# Side-chain substitutions at a nanobody interface with a DUF2470 protein

A lone loop histidine interrupts an otherwise helical site on the target, a DUF2470 domain-containing protein from a Gammaproteobacteria bacterium. The binder was a 125-residue nanobody, numbered here sequentially along its chain.

Target: MKKLSEDDKDGIIEHMNSDHPDAVLLYLRHYAKLPLSESGVIVDVEENEIKVKATIRNKNSGELKNAMVVIPLIRRVETIKEAEHVMVEMFLAAKKALEV

Starting nanobody: DVQLVESGGGSVQAGGSLRLSCAASGKTDSILTVGWFRQAPGKEREGVAAGYTNGGRTYYADSVKGRFTVSLDNAENTVYLQMNSLKPEDTALYYCAALVGWDIRLDGQEEFTYWGQGTQVTVSS

Backbone model:
């Protein structure tokens, strides 16, 4: 089975965190069902999931807390191009579902 | 289901300025990347500038850096190309292009799904 290289994973992480923090937030809100998420930073990418350091507001106290959140990808990805396509698809689906 | 219409082309003397517009209509909410391409007579079409519709990142060809600026008006679904310090070498048919994706590379024109008809820019010496 093909695997992403460590350089591939690093490139995906930097691209998403630098250019698409809005998408990372919607992944948390929609796929992880964390509507009170304020921000997120991808810290790991695997072929079938991403790990996100999320900043989430507590509804009752109003405090912000960090949590590590695993978000499954909708399909396995083995290349940077596949990862980009899947992450675009997930972003557009989340936008539509959240009406933003 | 997305239409792009360029305007603002014309003739100008070297050193002058022009502002191109690209109006998008239809189902534009899935458009994530917009770009400007140009084709001079007898040459291959080349990327000029591109940017994400979230406003975050913009890329420019080396030949236009510092002279051309891309901007977006999301309320009007319009992309602009401000062209300053124009040179005869900038003479070309300029196309607006759009993509459902994040491949923001100036050599990636095959990734762009939607294209306008082009607007002519002519720069005389």
């Amino acid at each position: 089975m093909k695997k992403l290289s460590e350089d591939d994973k690093d490139g995906i992480i930097e691209h998403m965190n630098s250019d698409h923090p809005d998408a990372v937030l919607l992944y948390l809100r929609h796929y992880a069902k964390l509507p009170l998420s304020e921000s997120g930073v991808i810290v790991d990418v695997e072929e079938n999931e991403i790990k996100v350091k999320a900043t989430i507001r507590n509804k009752n106290s109003g405090e912000l807390k960090n949590a590590m959140v695993v978000i499954p990808l909708i399909r396995r990805v083995e290349t940077i191009k596949e990862a980009e396509h899947v992450m675009v698809e997930m972003f557009l689906a989340a936008k539509k579902a959240l009406e933003v | 289901d997305v239409q792009l219409v360029e305007s603002g082309g014309g003739s100008v003397q070297a050193g002058g300025s022009l502002r191109l517009s690209c109006a998008a209509s239809g189902k534009t909410d899935s458009i994530l990347t917009v770009g400007w391409f140009r084709q001079a007579p007898g040459k291959e079409r080349e990327g000029v500038a591109a940017g994400y519709t979230n406003g975050g990142r913009t890329y420019y060809a080396d030949s236009v850096k510092g002279r051309f600026t891309v901007s977006l008006d999301n309320a009007e679904n319009t992309v602009y190309l401000q062209m300053n310090s124009l040179k005869p070498e900038d003479t070309a048919l300029y196309y607006c292009a759009a993509l459902v994706g994040w491949d923001i590379r100036l050599d990636g024109q095959e990734e762009f799904t939607y294209w306008g008809q082009g607007t002519q820019v002519t720069v005389s010496s």

All structures were modeled, and every statement about binding is a prediction drawn from the computed interface. Initially, the nanobody's CDR2 lay against that histidine, target His20, and its neighbor Asp19, while CDR1 and CDR3 met the helix bearing target Val88 and Phe91. Each step substituted nanobody residues in the working design, the best so far.

## Ser30→Met + Trp102→Leu

Ser30 in CDR1 grazed target Leu92, while Trp102 in CDR3 nestled among target Met16, His20, Ala23, Glu84, Met87, Val88 and Phe91. The pair was predicted to destabilize the complex greatly. No reliable pose emerged; leucine probably could not fill the space occupied by the indole ring.

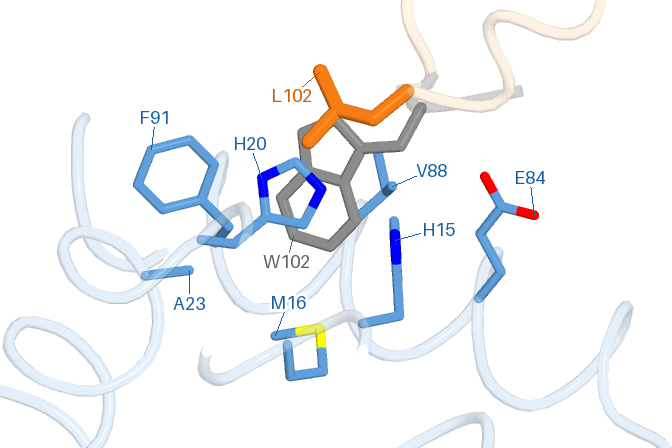
Trp102→Leu overlaid on the earlier pose near target Met16, His20 and Phe91, with the old side chain gray, the new one orange and target residues blue. These views use one predicted model apiece and draw its polar contacts as dashes; the text goes by what most predictions agree on, which may be fewer bonds.

## Leu32→Trp + Glu111→Asp

Leu32 in CDR1 rested on target Val88, Phe91 and Leu92, and Glu111 in CDR3 formed a salt bridge with target Lys81. The variant was a far looser predicted binder than the working design. Its placement was uncertain, and tryptophan may have crowded a patch that suited leucine.

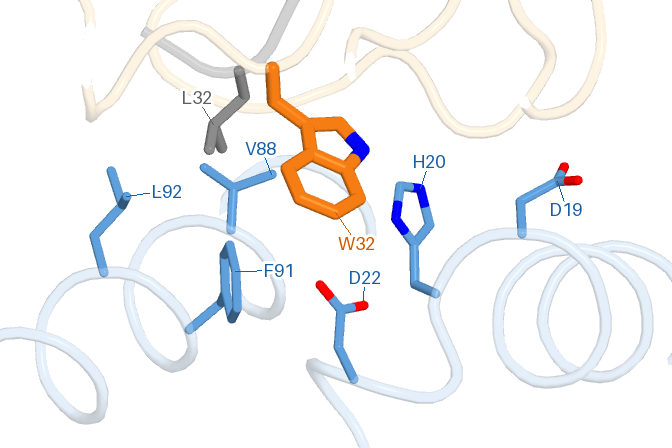
Leu32→Trp beside target Val88, Phe91 and Leu92.

## Asp29→Phe + Gly101→Thr + Glu111→Tyr

Asp29 in CDR1 brushed target Lys95, Gly101 in CDR3 brushed target Val88, and Glu111 paired with target Lys81. With these substitutions, the nanobody was expected to bind much more loosely. It found no convincing pose. Threonine could have constrained the backbone beside Trp102, and tyrosine lacked glutamate's charge, but the effects were inseparable.

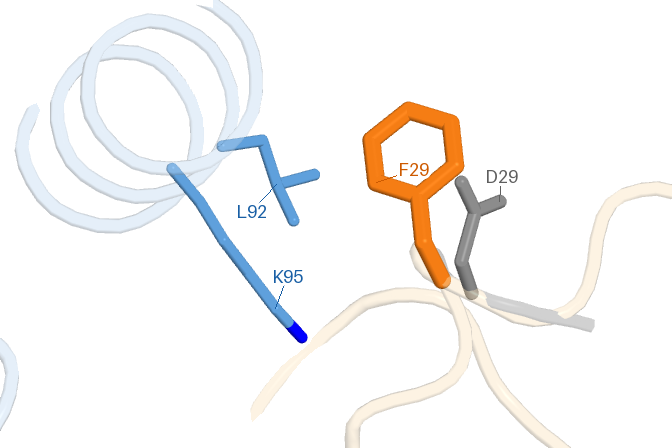
Asp29→Phe near target Leu92 and Lys95.

## Ser30→Val + Leu32→Phe

Ser30 lay at the edge of target Leu92, and Leu32 covered the adjoining hydrophobic patch. Replacing both severely destabilized the modeled complex. No dependable arrangement was found, suggesting that added hydrophobic bulk was no replacement for fit.

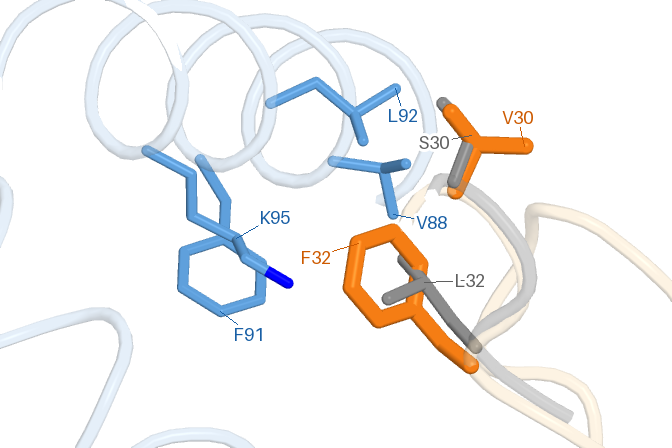
Ser30→Val + Leu32→Phe facing target Val88, Phe91 and Leu92.

## Ser30→Phe + Leu32→Tyr

The same CDR1 positions, both within reach of target Leu92, received aromatic rings. The result was predicted to be a much weaker binder. It could not be placed reliably, perhaps because the rings needed more room than the helix face allowed.

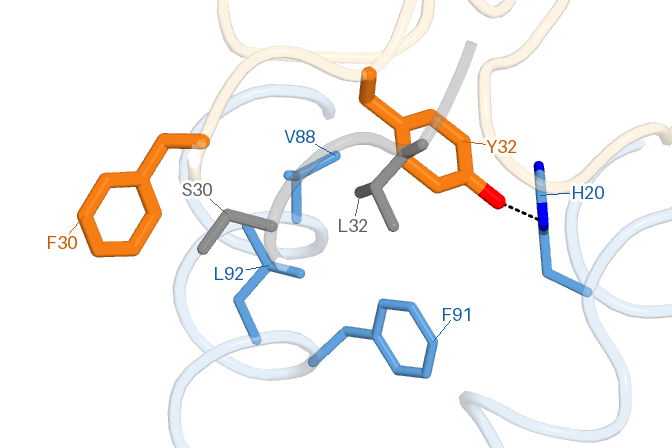
Ser30→Phe + Leu32→Tyr near target His20, Val88, Phe91 and Leu92.

## Leu32→Gln + Arg57→Asn

Leu32 supplied nonpolar contact around target Phe91, while Arg57 in CDR2 hydrogen-bonded to target Ser18 and formed a salt bridge with target Asp19. With the two amides in place, predicted binding loosened sharply. The pose was unresolved. Glutamine plausibly matched the nonpolar patch poorly, and asparagine lacked arginine's reach and charge.

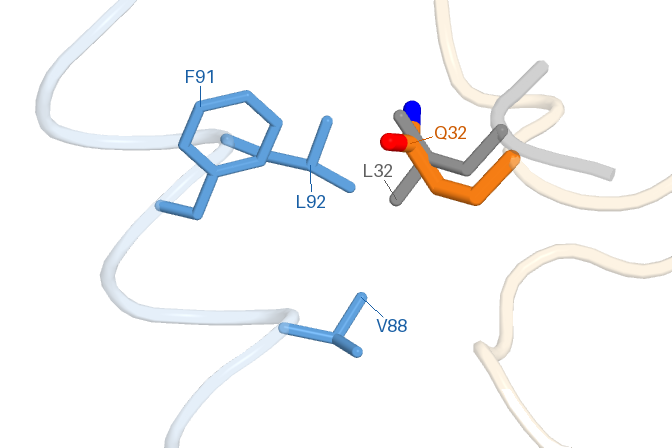
Leu32→Gln against target Val88, Phe91 and Leu92.

## Leu32→Phe + Tyr52→Lys

Leu32 sat on the target's hydrophobic patch, and Tyr52 in CDR2 lay against target Asp19 and His20. The substitutions were computed to destabilize the complex markedly. No credible pose remained. Although lysine could complement Asp19, it offered no flat ring, and phenylalanine may again have fitted poorly.

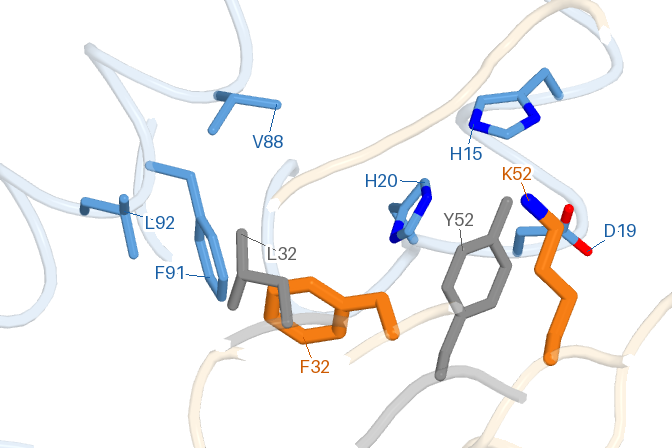
Leu32→Phe + Tyr52→Lys near target Asp19, His20 and Phe91.

## Asp29→Phe + Gly56→Ala

Asp29 made only glancing contact with target Lys95, and Gly56 in CDR2 had no persistent partner. The variant was a tighter predicted binder and became the working design.

The backbone of Phe29 hydrogen-bonded to target Lys95, and Ala56 packed against target Asp19. Nanobody Asp103 took over the salt bridge to target Lys81 from Glu111, while Trp102 lost a backbone hydrogen bond to target Glu84. The added methyl group and a resettled CDR1 may both have helped, though neither was isolated. Phe29 was evidently tolerable, which cast suspicion on its earlier companions, Thr101 and Tyr111.

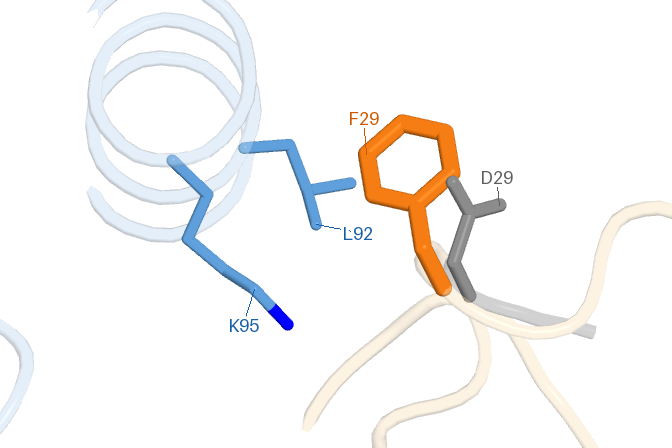
Asp29→Phe alongside target Leu92 and Lys95.

## Tyr52→Ile + Arg57→Tyr + Trp102→Val

Tyr52 and Arg57 flanked target Asp19, and Trp102 reached from target Met16 to Phe91. With all three replaced, the nanobody was expected to bind far more weakly. The model settled on no pose, probably because both parts of the site lost close partners at once.

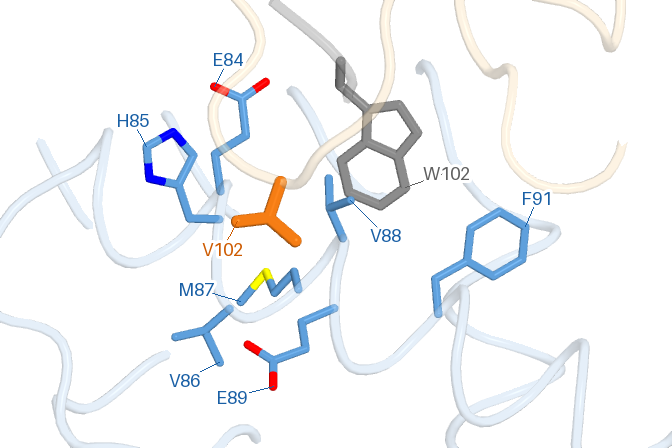
Trp102→Val superimposed on the earlier pose near target Glu84, Met87, Val88 and Phe91.

## Trp102→Phe + Arg105→His

Trp102 lay between the target's helices, whereas Arg105, also in CDR3, made no lasting contact. This pair strongly destabilized the predicted complex. No trustworthy pose was obtained. A smaller aromatic ring may have underfilled the pocket, although an indirect role for Arg105 remained possible.

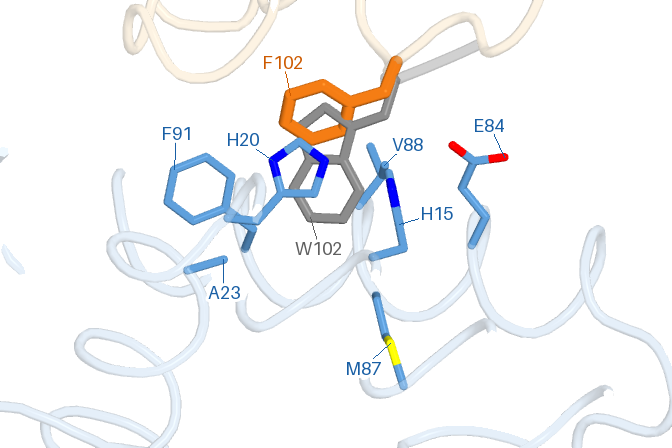
Trp102→Phe overlaid on the earlier pose among target His20, Ala23, Met87 and Phe91.

## Ser30→Leu + Tyr52→Asn + Asp103→Ala

In the working design, Ser30 packed against target Leu92, Tyr52 against target Asp19 and His20, and Asp103 paired with target Lys81. The variant was a far looser binder in the model.

Leu30 only skimmed Leu92, Asn52 had no stable partner, and Ala103 made a backbone hydrogen bond to target Glu84 but no salt bridge. Nanobody Asn54 gained a hydrogen bond to target His20 but stopped packing on target Asp22; Arg57 lost its bond to target Ser18, and Trp102 its packing on Glu84. The new hydrogen bonds apparently could not offset these losses.

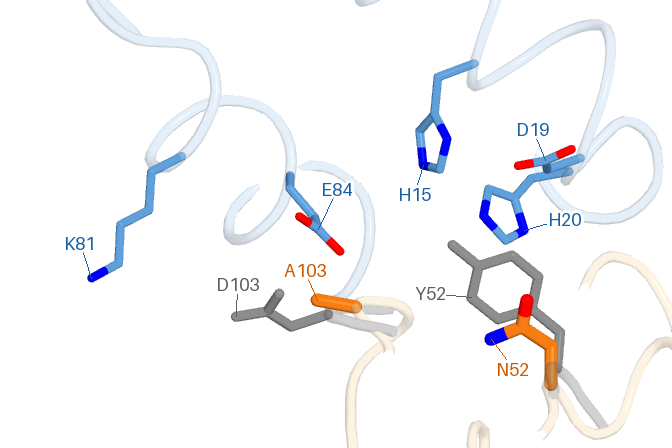
Tyr52→Asn + Asp103→Ala near target Asp19, His20, Lys81 and Glu84.

## Ser30→Gly + Trp102→Ile

Ser30 rested on target Leu92, and Trp102 filled the pocket beside target Phe91. Once both were shortened, predicted binding was much weaker. The variant had no well-defined pose, again consistent with a pocket needing a large side chain.

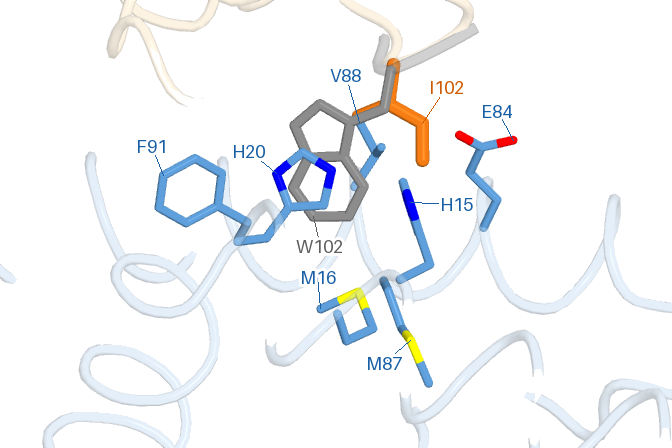
Trp102→Ile placed on the earlier pose near target Met16, His20, Val88 and Phe91.

## Arg57→Trp + Asp103→Thr

Arg57 and Asp103 formed salt bridges with target Asp19 and Lys81, respectively. Their replacement was predicted to destabilize the complex severely. Placement was unreliable, possibly because neither neutral side chain could complement the charge opposite.

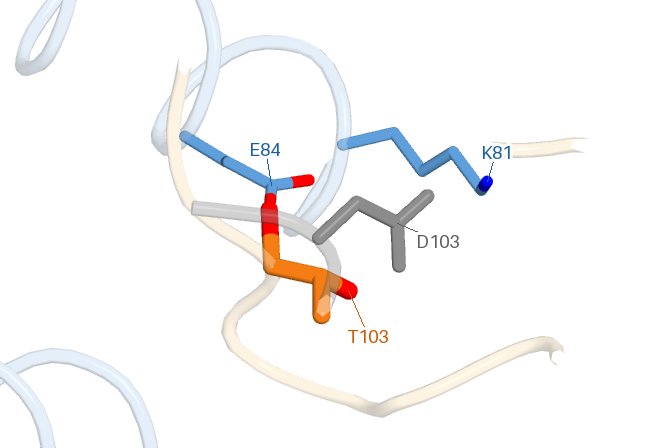
Asp103→Thr beside target Lys81 and Glu84.

## Ser30→Ala + Leu32→Tyr + Tyr52→Pro

Ser30 and Leu32 both met target Leu92, while Tyr52 covered target Asp19 and His20. The product was expected to be a much looser binder. No clear pose appeared. Proline may have distorted CDR2 as well as removing its ring, while tyrosine may have crowded CDR1.

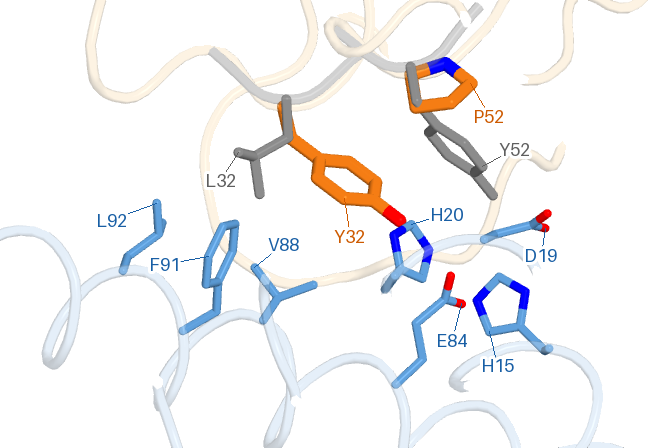
Leu32→Tyr + Tyr52→Pro overlaid on the earlier pose near target Asp19, His20 and Phe91.

## Phe29→Leu + Leu32→Val

Phe29 bonded through its backbone to target Lys95, and Leu32 spanned target Val88, Phe91 and Leu92. With these smaller residues, modeled binding loosened greatly. Leu29 kept the hydrogen bond, but Val32 packed only against Phe91. Valine therefore seemed too short for the patch, though losing the phenyl ring could also have mattered.

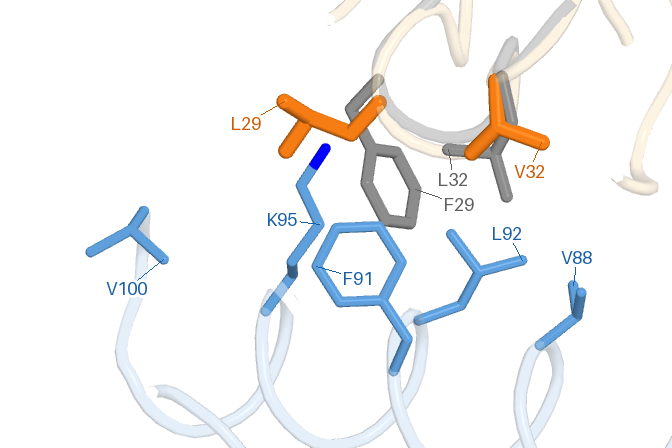
Phe29→Leu + Leu32→Val facing target Val88, Phe91, Leu92 and Lys95.

## Leu99→Lys + Val100→Asn + Gly108→Arg

In CDR3, Leu99 and Gly108 had no regular target partners, and Val100 grazed target Leu92. The substitutions were predicted to stabilize the complex and were carried forward. Lys99 and Arg108 made no sustained contact, Asn100 lightly touched target Val88 and Leu92, and nanobody Asp103 lost its salt bridge to target Lys81. These contacts did not explain the gain.

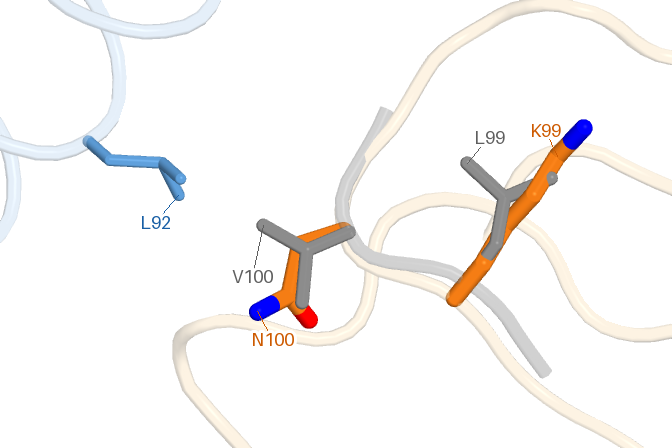
Leu99→Lys + Val100→Asn in the vicinity of target Leu92.

## The resulting design

The best design combined Asp29→Phe + Gly56→Ala with Leu99→Lys + Val100→Asn + Gly108→Arg. It was predicted to bind more tightly than the starting nanobody, with moderate confidence in its interface.

Final nanobody: DVQLVESGGGSVQAGGSLRLSCAASGKTFSILTVGWFRQAPGKEREGVAAGYTNGARTYYADSVKGRFTVSLDNAENTVYLQMNSLKPEDTALYYCAAKNGWDIRLDRQEEFTYWGQGTQVTVSS

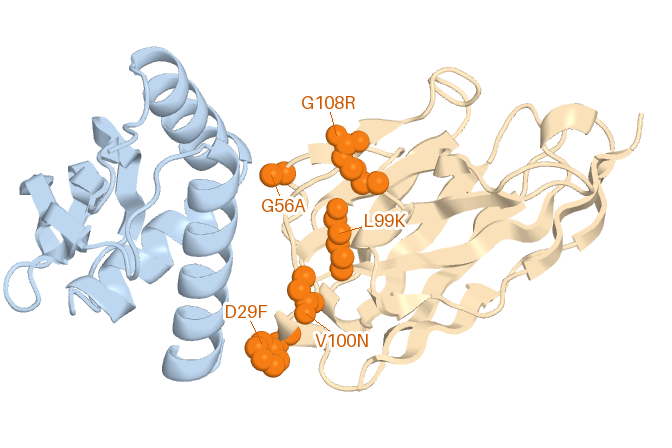
The final complex, with the target pale blue, the nanobody pale orange and side chains that differ from the start as orange spheres.

## What the target asks of a binder

Because substitutions always came in groups, preferences at single positions remain inferences. The predictions favor tryptophan at nanobody position 102, filling the pocket around target Met16, His20, Met87 and Phe91, and leucine at 32, matching target Val88, Phe91 and Leu92. Around target Asp19, they favor the ring of Tyr52, the positive charge of Arg57, a small alanine at 56 and the amide of Asn54, which also hydrogen-bonded to target Asp22.

At the margins, nanobody Phe29 and Asp103 supplied backbone hydrogen bonds to target Lys95 and Glu84, and polar residues were accommodated at 99, 100 and 108. A salt bridge to target Lys81 appeared dispensable. The predictions argue against shrinking Trp102, making Leu32 larger, shorter or polar, and removing the ring at 52 or the charge at 57. Ser30 was replaced only alongside such changes, so its own requirements remain open.